Side-chain replacements in an antibody Fv against a Streptomyces ASCH domain

The surface the binder covers on this ASCH domain-containing protein from Streptomyces combines two helical stretches, short pieces of strand and several loops, with arginines and glutamines set among tyrosines and valines. Every structure and binding outcome here comes from computational prediction, not from measurement.

Target sequence: MTTLKRALLLSVHPQYAEAILLGTKTVEIRRQRVAVEPGIPLILYGTSPTKALLGAARIATVEVGHPDAIWELHHEHVGVDRVVFDRYVQAAPEVTALGIEEPITFAEPIPLARIRRALEFRPPQSYQYVSDSFVRDLVLRYPVAKELTKLMTESR

Starting Fv: VH: EVQLVESGGGLVQPGGSLRLSCAASGFTLSSYWIHWVRQAPGKGLEWVASINPKTGTTSYADSVKGRFTISADTSKNTAYLQMNSLRAEDTAVYYCAREGVDSEYDSGYVPAYLDYWGQGTLVTVSS VL: DIQMTQSPSSLSASVGDRVTITCRASQSIYDELAWYQQKPGKAPKLLIYSANSLQSGVPSRFSGSRSGTDFTLTISSLQPEDFATYYCQQTYSSRWTFGQGTKVEIK

A model of the two together, with the target as the first chain:
């Protein structure tokens, strides 16, 4: 078993974070390139109005391509219709498709108001890397996040 | 400063046609979704159509589909609403409006909203 | 299409009153709701987006909230310039719909 050194913490609107955690949305689209390796753990921060850590998952795949090609391949898994997709991607020449697996919903959200001082946490504009030590401190202080430790270890 | 100015409204007979213009200034039209929203006298707001001027993607309300065409000329920074086969129930003030974009944050899909509106142009469909 | 039902259709209030307007969606729209203010002869003006986010330049006496499919616009202390008609709008589906409006009048 190998302990992963970092996780990706991603800011997501609450409705799409919920869809990811329910497993009905398995592809997240970003109009900027997101330079992450497959297999990295993912922590979901739900933006306004929720403003909380909601759960975690694993990034299974990372695919960069033209919006039309990405839509053709993944439209059943992105959790939005074509109009919403087009509204988001606008004129971007390429987008990043993050394939998501192993969703874990925390038993209750971890509000920003509680973690901002305790862990010196600031939510990212889009995403940020967090260390394995940040993850350990998070889990120690907030046991609802305990299953995140399973994502920080590669099975097999 | 962001401005949207509608023009082209007027009196037209049923079955007639009219073309509305929405001249944008203070922003690049191709960077934003543009919408038409109408309001019949004494009534509420009704969304009519939208366009992404960059891609040409459009959407229409059922009440106008097949009769109205939204378009954009990015070289003139202007959107248009071509209205054909006009009916009395199309009588309204027509507003164009810009969809807001939080471009500094990429948190994925975001809720849409109309942050800037023109002052409207009146279309009256009457014999 | 998603129906947006506003209540009340009109209300009378005095300056300084706390005013509450409700908007109910016919299905879940999560936080994809905006509130607009419209004065007679003027275009609508955005007040609140994403259910509870205050638009720049809008006074802090305006606030929005959500409980399930019920959304509330609150004016904590009504001012003379707040007498207007208020509309909610869902932006969740590709076919946008507005509530029928709530007129706030001087008592």

Numbering is sequential along each chain. Binder residues are marked VH or VL, and each round modifies the running best.

Round 1 makes the replacement VH S103L in CDR-H3. The serine has no assignable contacts, because the starting design lacks a reliable pose. Predicted affinity increases, and this variant becomes the running best. The leucine rests against target Q90, suggesting that added nonpolar surface helps the loop settle.

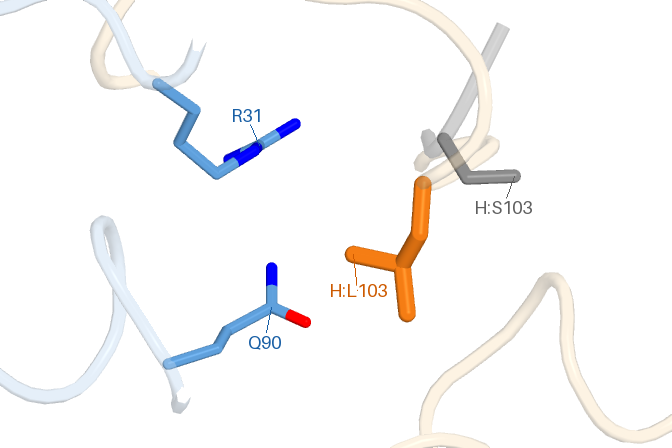
VH S103L near target R31 and Q90, with the old side chain gray, the new one orange and target residues blue. In every panel, a dashed line is a polar contact in that particular model; the description keeps to bonds found in a majority of the models.

Round 2 tries VH S107E, at a serine that grazes target S11, V12, R30, Q125 and S126. Predicted binding is essentially unchanged, and the serine stays. The glutamate lies against target S11 and T47 and hydrogen bonds to T47 and, through its backbone, to R30. However, VH D106 stops packing against target R30, so gains and losses may cancel.

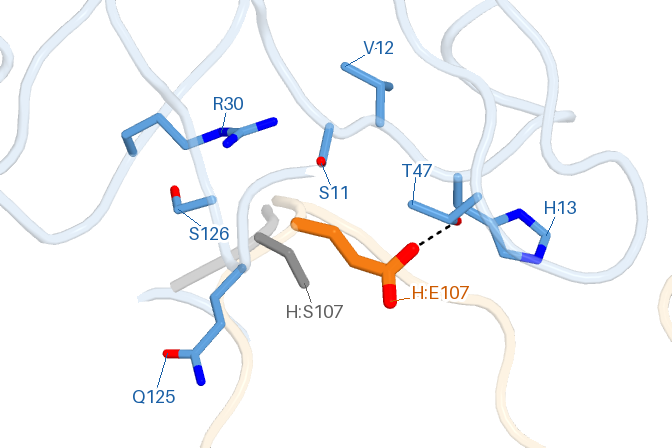
VH S107E with target S11, R30 and T47.

Round 3 pairs VH S107I, at the same serine, with VH G108S, at a glycine that brushes target E28, I29, R30 and Y88. The pair underperforms badly in silico. No reliable pose remains. Either the branched isoleucine or the loss of glycine could disturb the loop.

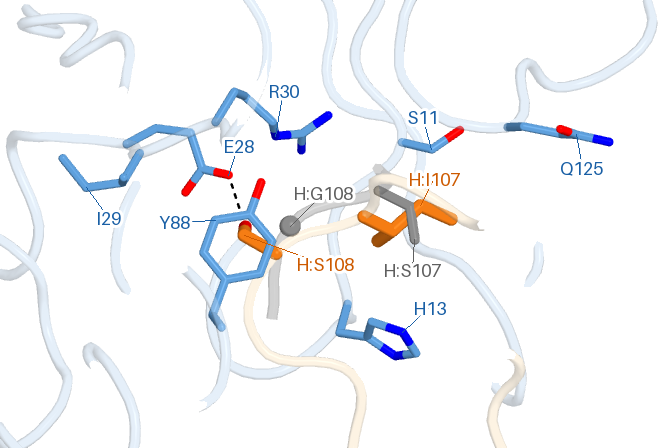
VH S107I and G108S with target S11, E28, I29, R30 and Y88.

Round 4 tests VH G108F alone, putting a ring where the glycine skims the target's E28 to R30 strand. Predicted affinity decreases sharply, and the model cannot place the binder with confidence. There may be no room for the ring, or the loop may need backbone angles that glycine adopts most easily.

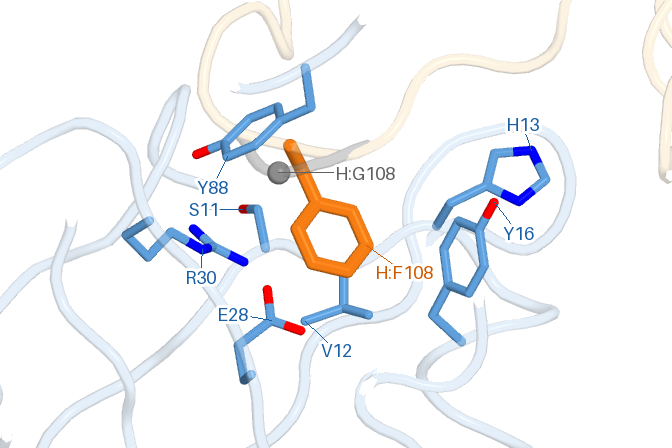
VH G108F with target Y16, E28, R30 and Y88.

Round 5 combines VH D106E with VL Y92N in CDR-L3. The aspartate packs against target R30 and R31 and hydrogen bonds to Y88 and the backbone of R31 and Q32, while its own backbone bonds to S126. The tyrosine leans on target V84. The variant is far inferior by the score and has no dependable pose. Glutamate keeps the charge but may overreach these partners, though losing the VL ring could also be responsible.

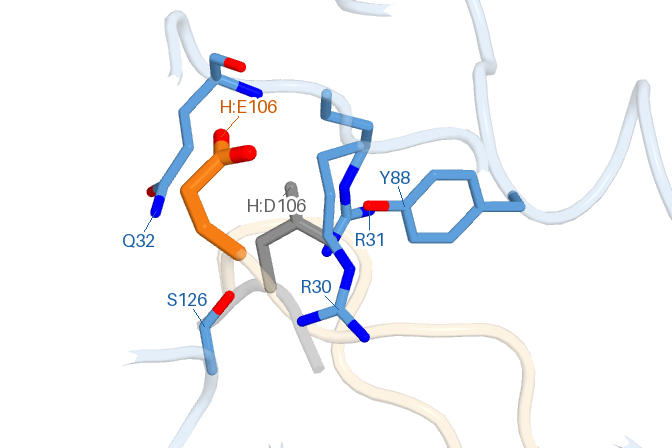
VH D106E with target R30, R31, Q32, Y88 and S126.

Round 6 introduces VH L103D, exchanging the leucine beside target Q90 for a short acid. Predicted binding is greatly reduced, and the pose becomes uncertain. Since serine also leaves the binder unplaced, this position appears to prefer a larger, nonpolar side chain.

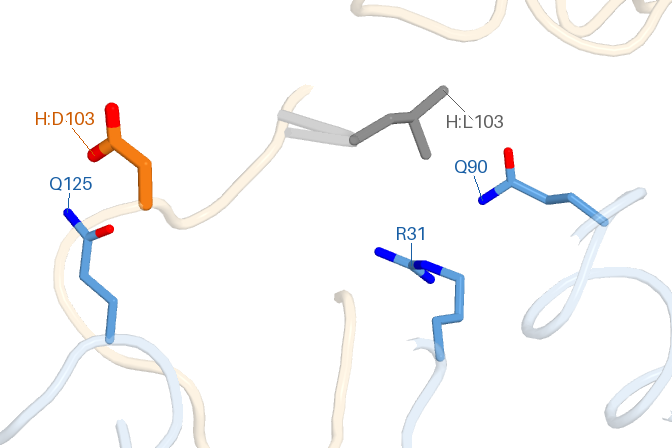
VH L103D, laid onto the earlier design's pose, with target R31, Q90 and Q125.

Round 7 joins VH D106L, at the hydrogen-bonding aspartate, to VL S50D, at a CDR-L2 serine just touching target H13. Predicted affinity decreases steeply, with no trustworthy pose. Leucine cannot make side-chain hydrogen bonds, a plausible cause, but the new VL charge is not tested separately.

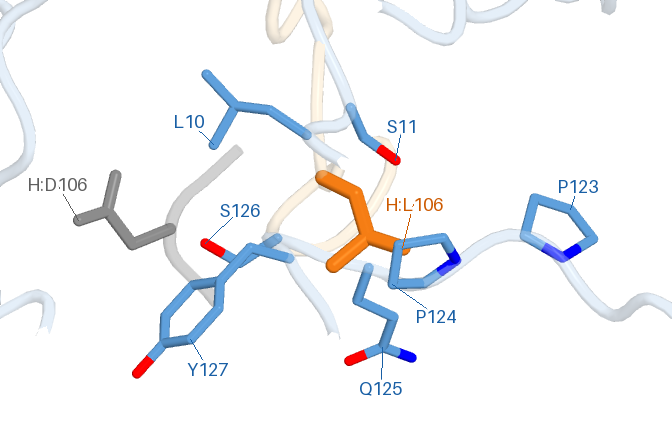
VH D106L, laid onto the earlier design's pose, with target S11, Q125, S126 and Y127.

Round 8 makes VH D106Y by itself, at the aspartate held among target R30, R31, Q32 and Y88. It underperforms by a wide margin in silico and yields no convincing pose. A bulky neutral ring probably cannot stand in for a compact carboxylate here.

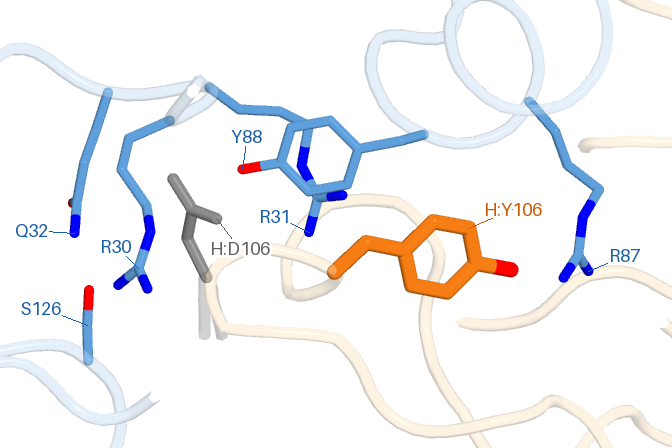
VH D106Y, laid onto the earlier design's pose, with target R30, R31, Q32 and Y88.

Round 9 removes a hydroxyl with VH Y109F. The tyrosine sits against target Y16, V84 and Y88. Predicted binding is improved, and the replacement joins VH S103L in the running best. The phenylalanine keeps target Y16 and Y88 and trades V84 for I29, V78, V80 and F85. It seems to enter a hydrophobic pocket where a hydroxyl would be costly to bury. VH D106 gains a backbone-to-backbone hydrogen bond with target Q125 but no longer packs against R30. Hydrogen bonds from VH N52 to target Q90 and from the VH Y105 backbone to target R31 also disappear.

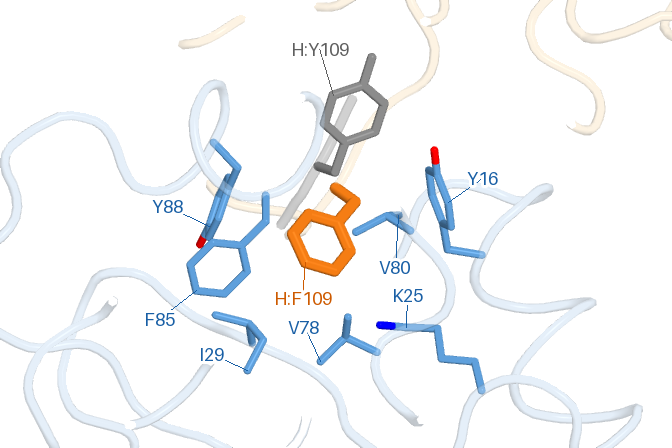
VH Y109F with target Y16, I29, V78, V80, F85 and Y88.

Round 10 couples VH G108N, at the glycine near target E28 to R30, with VL Y49L, at a framework tyrosine resting on target P49. Predicted binding is severely reduced, and no pose is well supported. This fits a need for glycine, although losing the ring against the proline may contribute.

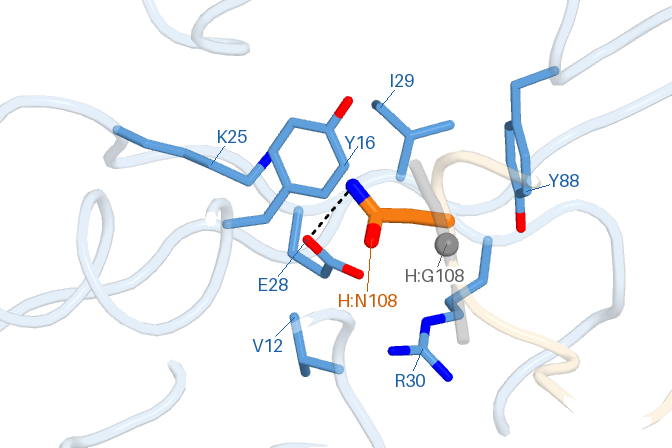
VH G108N with target E28, I29, R30 and Y88.

Round 11 applies VH D106L and VH G108E together. The aspartate now packs against and hydrogen bonds to target Y88, while its backbone bonds to R30, Q125 and S126. The glycine still grazes target E28 to R30 and Y88. The design is much inferior by the score and lacks a credible pose. Moving the acid two places along evidently does not compensate, and either replacement could be at fault.

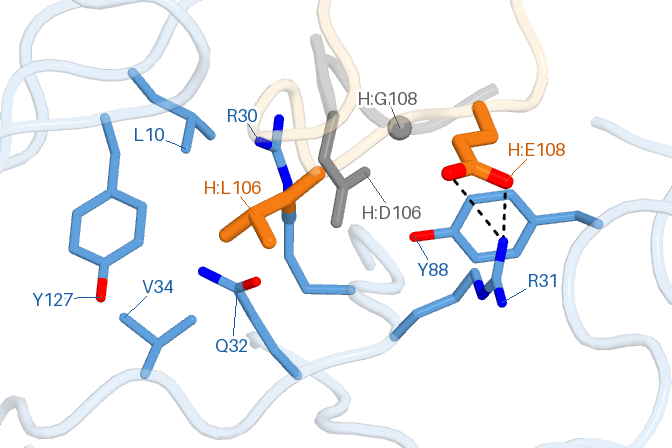
VH D106L and G108E with target R30, R31, Q32 and Y88.

Round 12 reverses a charge with VH D106K, at the aspartate bonded to target Y88. Predicted affinity decreases greatly, and the binder's placement is unresolved. A long, positive side chain likely fits poorly beside target R30 and R31.

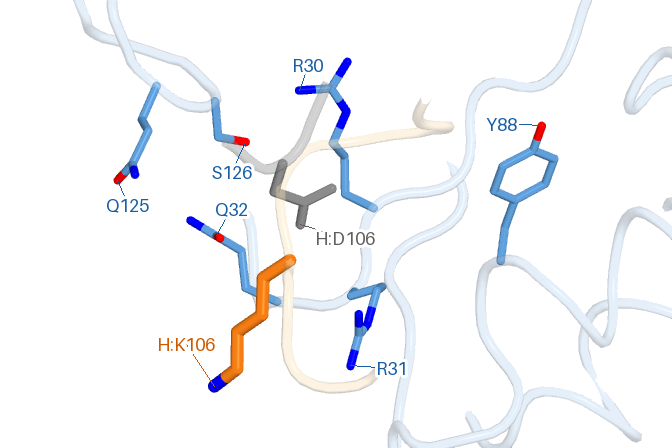
VH D106K with target R30, R31, Y88 and S126.

Round 13 tries VH D106H, again at the residue linking target R30, Y88, Q125 and S126. Predicted binding is strongly reduced, although a pose survives. The histidine lies against target H13 and T47 and hydrogen bonds to T47, while VH S107 loses a backbone bond to target R30. These new contacts apparently cannot replace the aspartate's network.

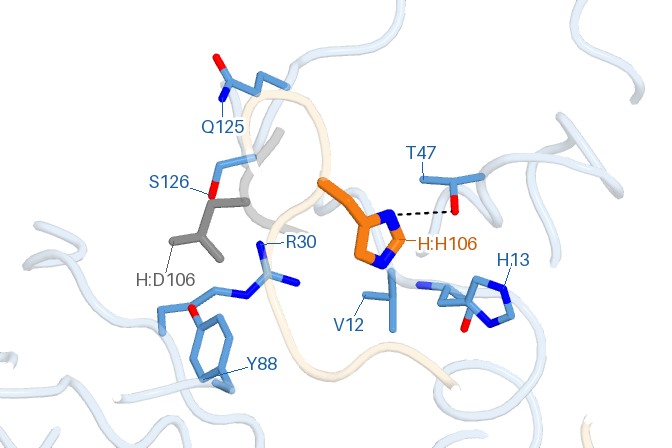
VH D106H with target H13, R30, T47 and Y88.

Round 14 combines VH E99Y, at a glutamate salt-bridged to target R87, with VH F109L, at the ring in the hydrophobic pocket. The pair underperforms heavily in silico. The tyrosine only grazes target R87, and the leucine retains just Y16, V80 and Y88. VH W33 loses its packing on target R87, and VL Y92 its hydrogen bond to target D81. In exchange, VL E32 forms a salt bridge with target R87, VL Y49 meets target H13, and VH D106 bonds to the target R31 backbone. The lost VH salt bridge and the emptier pocket are both plausible causes.

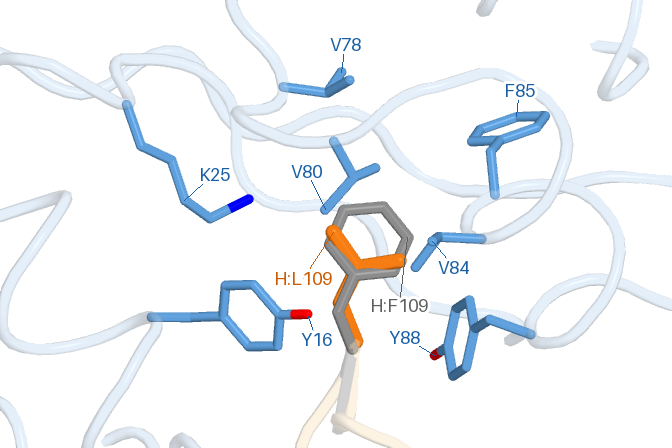
VH F109L with target Y16, V78, V80, F85 and Y88.

Round 15 pairs VH G108K, at the glycine skimming target E28 to R30, with VL S94T, at a serine lightly touching target V83. The result is markedly inferior by the score, without a reliable pose. Given the other variants at VH 108, the lysine is the likelier cause, though it is not isolated.

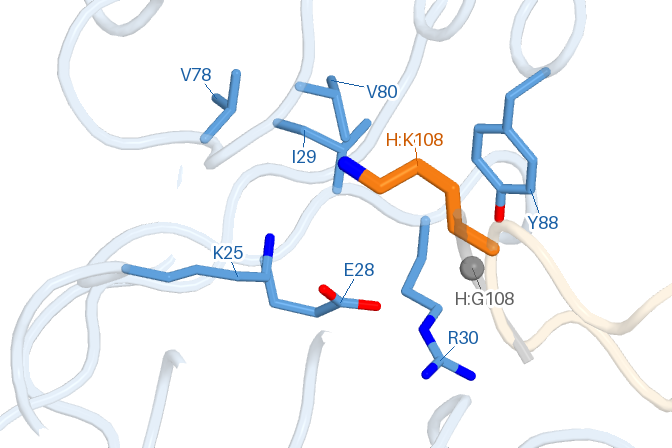
VH G108K with target K25, E28, I29, R30 and Y88.

Round 16 makes VH E104K and VH P111I. The glutamate grazes target Q125, and the proline rests on target H13. The pair outperforms the running best in silico and is carried forward. The lysine still only brushes target Q125, and the isoleucine has no steady partner, so their own contacts do not explain the gain. The pose shifts: VH W33 gains packing on target V83 and D86, and VH T57 a hydrogen bond to D86. VH F109 leaves target I29 and V78, and VH D106 loses its backbone bond to target S126. The altered charge or the loss of proline may let the Fv reseat, but neither can be credited alone.

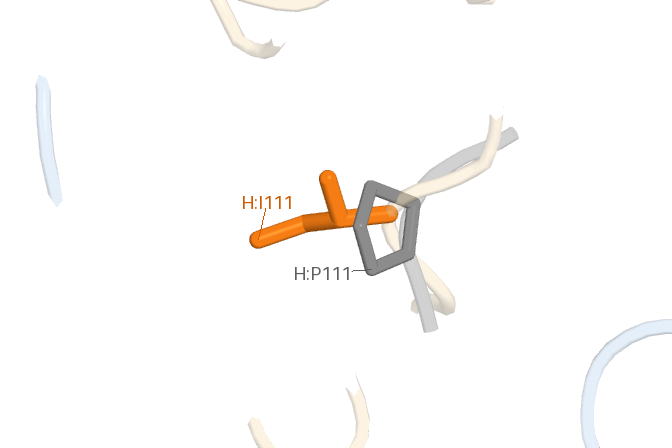
VH P111I, with the old binder laid onto the new pose and no target residue close enough to draw.

This design, carrying VH S103L, E104K, Y109F and P111I with VL unaltered, is the best overall. It is far superior to the start by the score, and its interface is predicted with confidence.

Final Fv: VH: EVQLVESGGGLVQPGGSLRLSCAASGFTLSSYWIHWVRQAPGKGLEWVASINPKTGTTSYADSVKGRFTISADTSKNTAYLQMNSLRAEDTAVYYCAREGVDLKYDSGFVIAYLDYWGQGTLVTVSS VL: DIQMTQSPSSLSASVGDRVTITCRASQSIYDELAWYQQKPGKAPKLLIYSANSLQSGVPSRFSGSRSGTDFTLTISSLQPEDFATYYCQQTYSSRWTFGQGTKVEIK

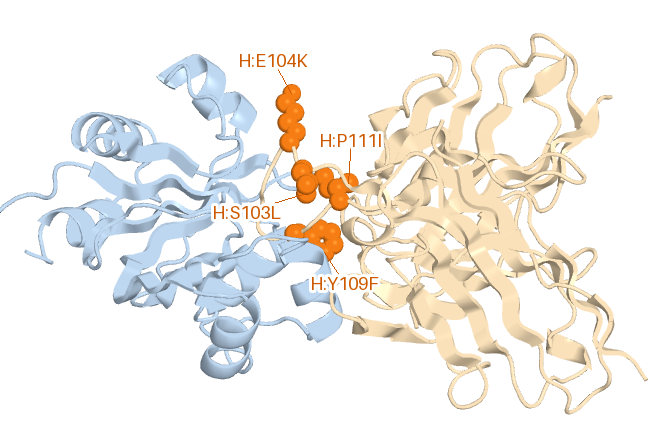
The final complex, with the target pale blue, the binder pale orange and side chains that differ from the start as orange spheres.

Against this target, the predictions favor a CDR-H3 with aspartate at VH 106, hydrogen bonding to target Y88 and, through its backbone, to R30 and Q125, and with glycine at VH 108. They favor nonpolar side chains on either side: leucine at VH 103, finally against target R31, and phenylalanine at VH 109, finally against target H13 and Y16. At VH 107, serine fits against target V12, H13 and T47, and glutamate brings no predicted gain.

Around the loop, in contacts not tested singly, target R87 takes an acid, VH E99, and packing from VH W33, VH V110 and VL W96. Target D86 and D81 take hydroxyls from VH T57 and VL S94. The target's H13 to Q15 stretch meets the rings of VL Y30 and Y92, while VL E32 and D31 hydrogen bond to target H13 and S48.

The predictions disfavor bulky or positive residues at VH 106, short polar ones at VH 103, a hydroxyl on the VH 109 ring, and every variant tried that gives VH 108 a side chain.